Student: The target is Double zinc ribbon from Planctomycetota, possibly just one domain of it: MLTIGTCRLCGAGPLGLRRCGVCRRVVVLCDECDAAWPTADTGVRPTYSIEGDMPCPGCRASLVSDGSGWATRDEALEASWDIPMDGLREVPANDPAPPLRGN

The starting nanobody is: QVQLQESGGGLVQPGGSLRLSCAASGSSRPPIQMGWYRQDPGKGRELVALIFLRGVAEYAGSVKGRFTISRDNAKNTVYLEMSSLKPEDTAVYYCNALQRISGSKKEFFWGQGTQVTVSS

Folding the sequences together gives this model.
């Protein structure tokens, strides 16, 4: 996945670029704690995961539904995401939290 | 299976204080995230406070300055210190935790809730 850095909230998770499968917005999602932000400014209040769901901060659809995924650079550019090339790097991704069904 | 048990709810007068506790059992690892949500009848659950593994806390605007969340990772327990309580704080308070189940899997868990009533 493309990442913009390390999550300050949990101190461990890479902050990945996530494409919402519904509104097609590219957002920031922590791959460890599942906090999400609509932009690269992670100083603002995030949207949090509830009951195994990761709501998109833009449209509240699930960030783990079909059509959602870690954004490619082309998908980020199509969504008008303009992070400089040296601010992005590719790292391995963990599995997302399970959907609302849980265990 | 991780289980969450809330305690510390009850009836208190306006301006009073309560301390909620939530203990996580069924895993030896501390949860990635713990927090408190509250719900009035007929409404959805709303965030009250969250605390992450490194101790960073987030609060709803309506409770900021009055409530303090903390965690004890050795006991897998989260606390909510509530002060200057108002009638609008009356709700069922639910504990929540995000727990790593395996190296690549994470799951959310909820408690059964504890009633807080602020009334004269």

Tutor: All structures and binding effects here are computed rather than measured.

Student: Would you expect R to L at position 54, numbering sequentially along the binder, to loosen its hold?

Tutor: No, the predicted hold tightens. The starting design has no reliable pose, whereas L54 in CDR2 packs against target L9, C10 and G11, with a backbone hydrogen bond to L9. This nonpolar loop probably suits leucine better than a charged arginine. The variant becomes the working design.

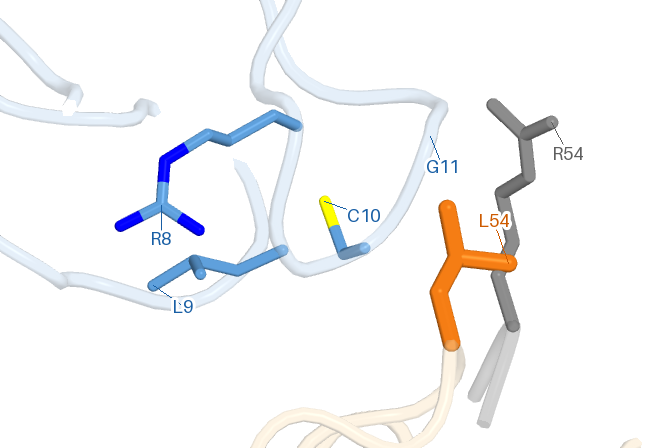
R to L at position 54 beside target R8, L9, C10 and G11, with the old side chain gray, the new orange and the target blue. Throughout, dashed lines are the polar contacts of just the one model drawn; the discussion ignores those that don't recur across predictions.

Student: Could you check whether S to N at position 104 gives the target a stronger partner?

Tutor: No, an equivalent one is predicted, so S104 stays. Either small polar residue at this CDR3 position only grazes target N94 and D95.

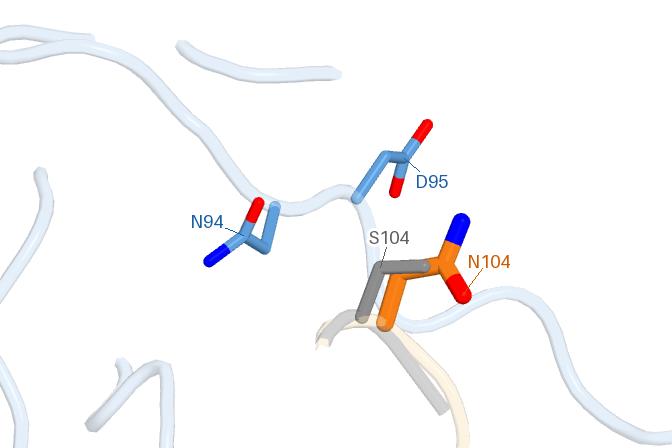
S to N at position 104, near target N94 and D95.

Student: Tell me whether F to Y at position 108 affects binding.

Tutor: It doesn't appear to in the model. In CDR3, F108 rests against target S49, E51 and G52. Tyrosine hydrogen-bonds to target D34 and S49 and contacts G52, A97 and L100, while binder S104 gains a backbone bond to target D95. The extra bonds bring no clear gain, so F108 remains.

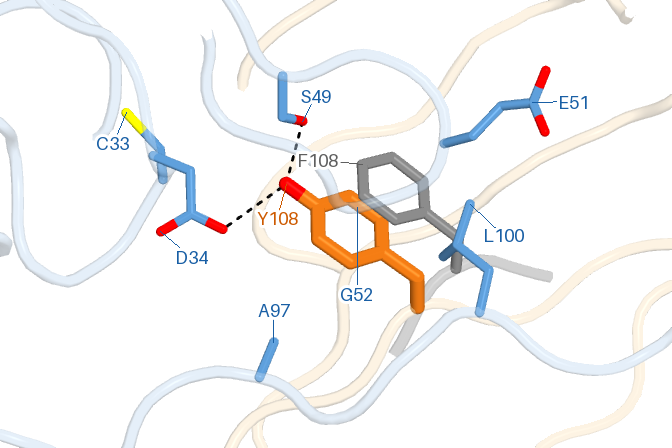
F to Y at position 108, with target D34, S49, G52 and L100.

Student: Is F to H at position 52 an upgrade or a downgrade?

Tutor: A predicted downgrade. F52 in CDR2 lies against target L9 and C33, and histidine leaves the pose uncertain. A smaller, more polar ring probably fits that greasy patch poorly.

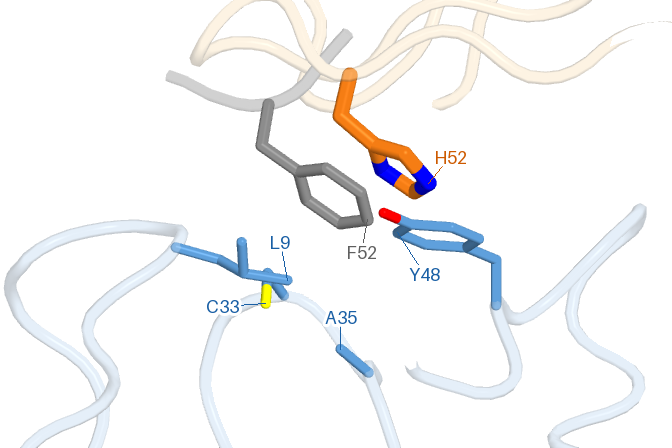
F to H at position 52, near target L9 and C33.

Student: What follows from L to F at position 53, G to T at 103, K to R at 106 and F to Y at 109?

Tutor: Decline, as modelled. Binder L53 contacts target C10, while binder G103 and F109 brush target N94 and N103, respectively. Binder K106 bonds to the backbone of target D31 and E32 and forms a salt bridge with D34. The variant has no dependable pose, and no single swap can be blamed.

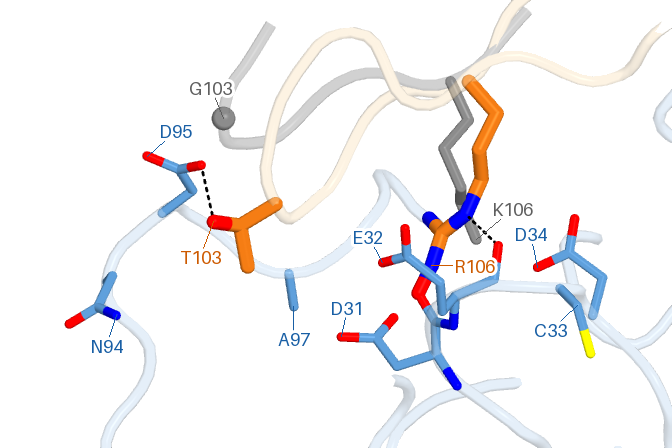
K to R at position 106 and G to T at 103, with target D31, E32, D34 and N94.

Student: How does F to A at position 108 stack up against the working design?

Tutor: Behind it on predicted binding. The ring that covers target S49, E51 and G52 is gone, and the pose becomes unreliable. Since tyrosine is tolerated, the position seems to need bulk, perhaps aromatic bulk.

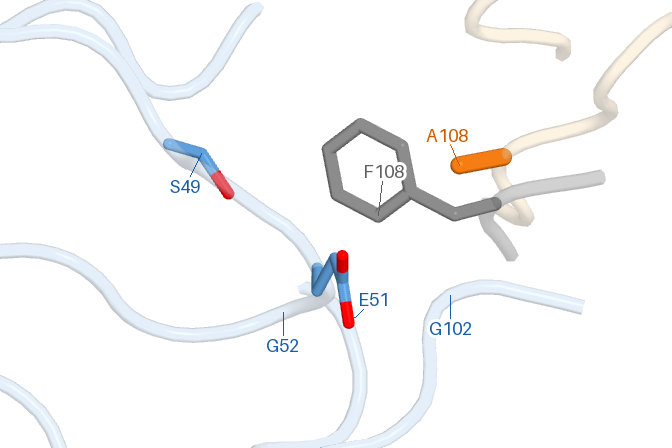
F to A at position 108, near target S49, E51 and G52.

Student: Would you expect E to R at position 58 to loosen the hold?

Tutor: Yes, it is predicted to loosen. E58 in CDR2 forms a salt bridge with target R45 and leans on Y48. Arginine yields no convincing pose, plausibly because attraction turns into repulsion.

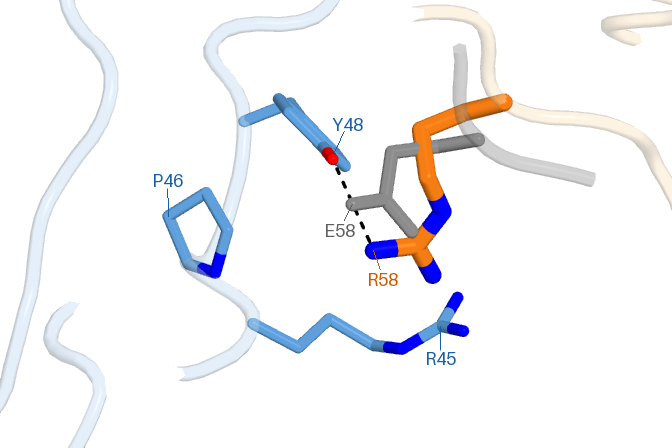
E to R at position 58, near target R45 and Y48.

Student: Does E to K at position 58 give the target a stronger partner?

Tutor: No, a far weaker one is predicted, again without a settled pose. Lysine also puts a positive charge where target R45 seems to want an acid. The contacts don't explain why it fares worse than arginine.

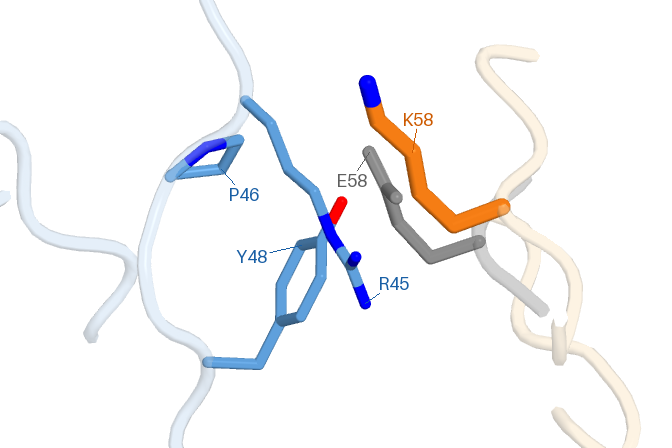
E to K at position 58, near target R45 and Y48.

Student: Tell me whether L to E at position 50, G to Q at 103, K to N at 106 and F to S at 108 affect binding.

Tutor: They seem to: predicted binding weakens, with no trustworthy pose. Besides replacing the barely engaged G103, they remove the leucine against target Y48, the lysine paired with target D34 and the ring over target S49. Any of these could matter.

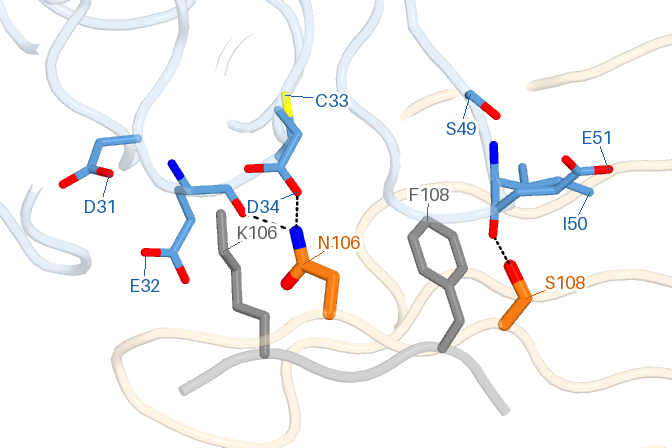
K to N at position 106 and F to S at 108, with target D31, D34, S49 and E51.

Student: Is I to A at position 32 an upgrade or a downgrade?

Tutor: An upgrade in the predictions, and the new working design. Both residues at this CDR1 position touch target E32 and C33. With alanine, binder Q33 and R100 gain hydrogen bonds to the backbone of target C33 and D31, respectively, and binder L98 meets target D34. Binder K106 loses its bond to target E32. The smaller side chain may let its neighbours settle closer.

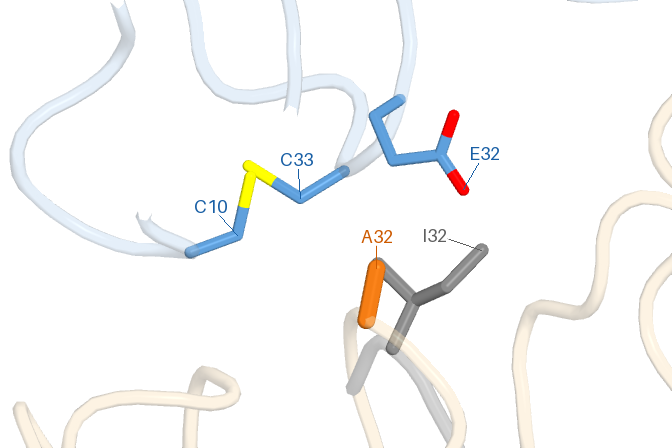
I to A at position 32, near target E32 and C33.

Student: What is the consequence of L to I at position 98?

Tutor: Decline, by prediction. L98 in CDR3 packs against target C33 and D34, but isoleucine only skims them, along with E32 and S49. Binder Y37 and F108 also lose touch with target I50 and E51, respectively. Branching nearer the backbone probably spoils the fit.

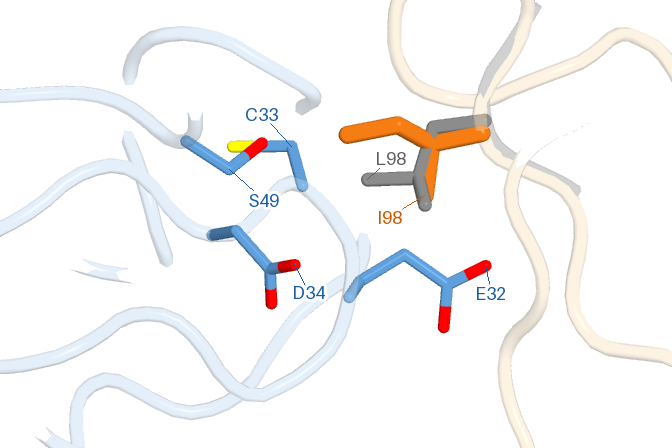
L to I at position 98, with target E32, C33, D34 and S49.

Student: How does a variant with F to P at position 52, L to Y at 53, L to D at 54 and R to S at 100 stack up?

Tutor: Far behind on computed binding, with no clear pose. It replaces three hydrophobic residues covering target L9 through G11, C33 and A35, plus the arginine bridging target D31 and E32. Both losses look costly, but they can't be separated.

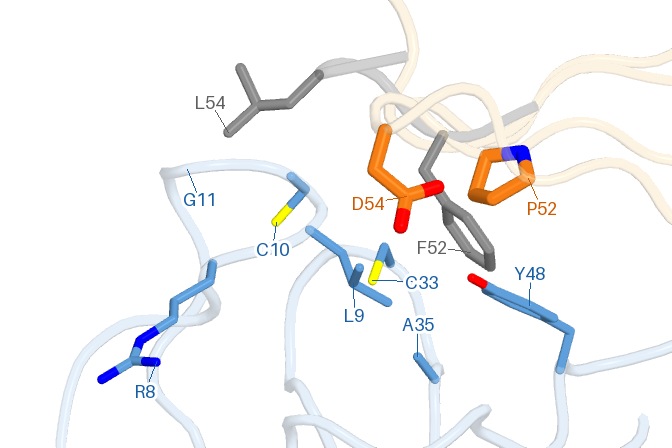
L to D at position 54 and F to P at 52, with target L9, C10, G11 and C33.

Student: Would you expect S to D at position 104 to loosen the hold?

Tutor: No, the modelled hold is about the same, and serine stays. S104 now rests on target D95. Aspartate puts a like charge there, and binder Y37 loses target I50, yet little changes, suggesting a forgiving position.

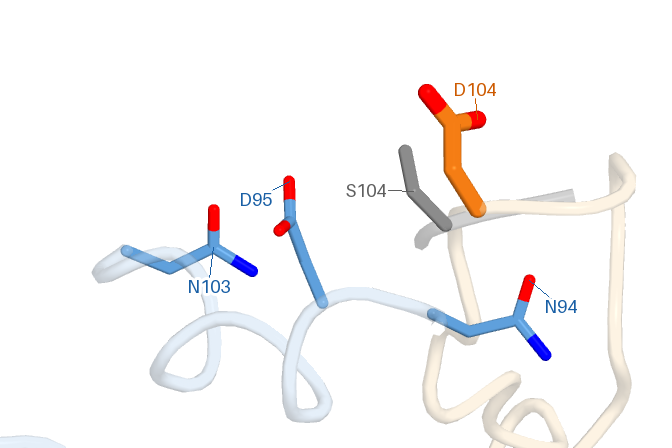
S to D at position 104, near target N94 and D95.

Student: Could you check whether L to E at position 98 makes a stronger partner?

Tutor: No, a weaker one is predicted. Glutamate still touches target D34, but probably repels it, and gives up leucine's packing on target C33. Binder Y37 again loses target I50.

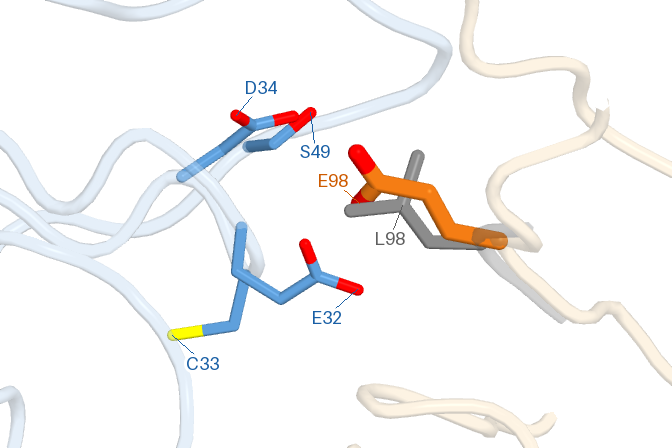
L to E at position 98, near target C33 and D34.

Student: Tell me whether Q to M at position 33, L to Y at 98, G to P at 103 and K to R at 106 affect binding.

Tutor: They seem to: predicted binding improves greatly, making this the working design. The pose shifts. Binder Y98 keeps leucine's contacts with target C33 and D34, adds S49 and P99, and hydrogen-bonds to D34 and S49. Binder R106 forms salt bridges with both target D31 and D34, where lysine bridges only D34. It also packs against target M54, P96 and P99 and makes a backbone bond to L100.

Binder P103 sits on target N94 more fully than glycine, while binder M33 gives up glutamine's bond to target C33 and has no steady contact. Binder K64 also stops crowding the like-charged target R45. No swap gets sole credit, especially as R106 also appears in an earlier, less favored combination.

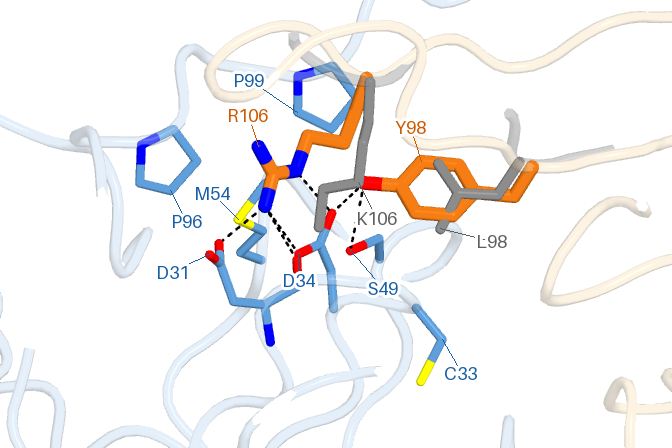
K to R at position 106 and L to Y at 98, with target D31, D34, S49 and P99.

Student: Are F to Y at position 52, E to K at 58, Y to T at 98 and R to Q at 106 together an upgrade or a downgrade?

Tutor: A large predicted downgrade, with no secure pose. A hydroxyl joins the ring facing target L9, C33 and Y48, the charge opposite target R45 reverses, and both the tyrosine and the arginine gripping target D34 go. Only K58 is tried alone, faring badly in an earlier design.

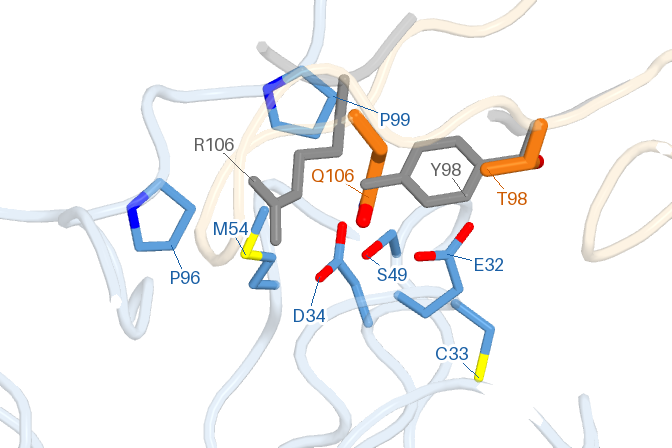
R to Q at position 106 and Y to T at 98, laid onto the earlier design's pose, with target C33, D34, S49 and P99.

Student: Which design is best overall?

Tutor: The one carrying A32, M33, L54, Y98, P103 and R106, predicted to bind far better than the start, with a confident interface: QVQLQESGGGLVQPGGSLRLSCAASGSSRPPAMMGWYRQDPGKGRELVALIFLLGVAEYAGSVKGRFTISRDNAKNTVYLEMSSLKPEDTAVYYCNAYQRISPSKREFFWGQGTQVTVSS

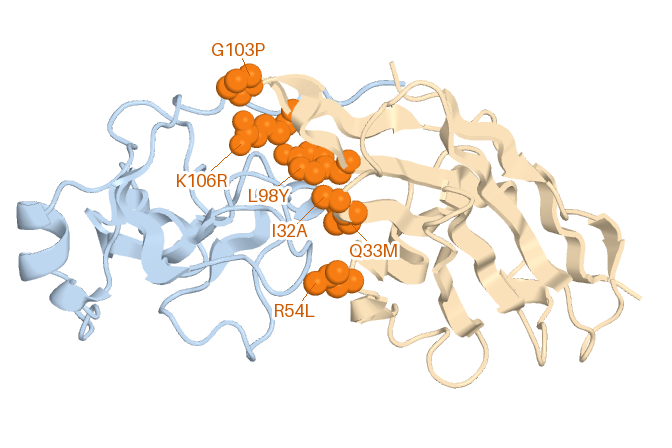
The final complex, with the target pale blue, the binder pale orange and side chains differing from the start as orange spheres.

Student: What does this target want from a binder?

Tutor: The predictions favor hydrophobic CDR2 residues, notably F52 and L54, over target L9, C10, G11 and C33, plus an acid at binder position 58 facing target R45. In CDR3, they favor R100 and R106 against the target's acidic D31, E32 and D34, along with Y98 bonding to target D34 and S49, though none of these three is tested alone. Binder position 108 suits an aromatic ring, 32 prefers a small side chain, and 104 tolerates small polar ones.

They disfavor histidine at binder position 52, arginine at 54, positive charge at 58, isoleucine or an acid at 98, and cutting away the ring at 108.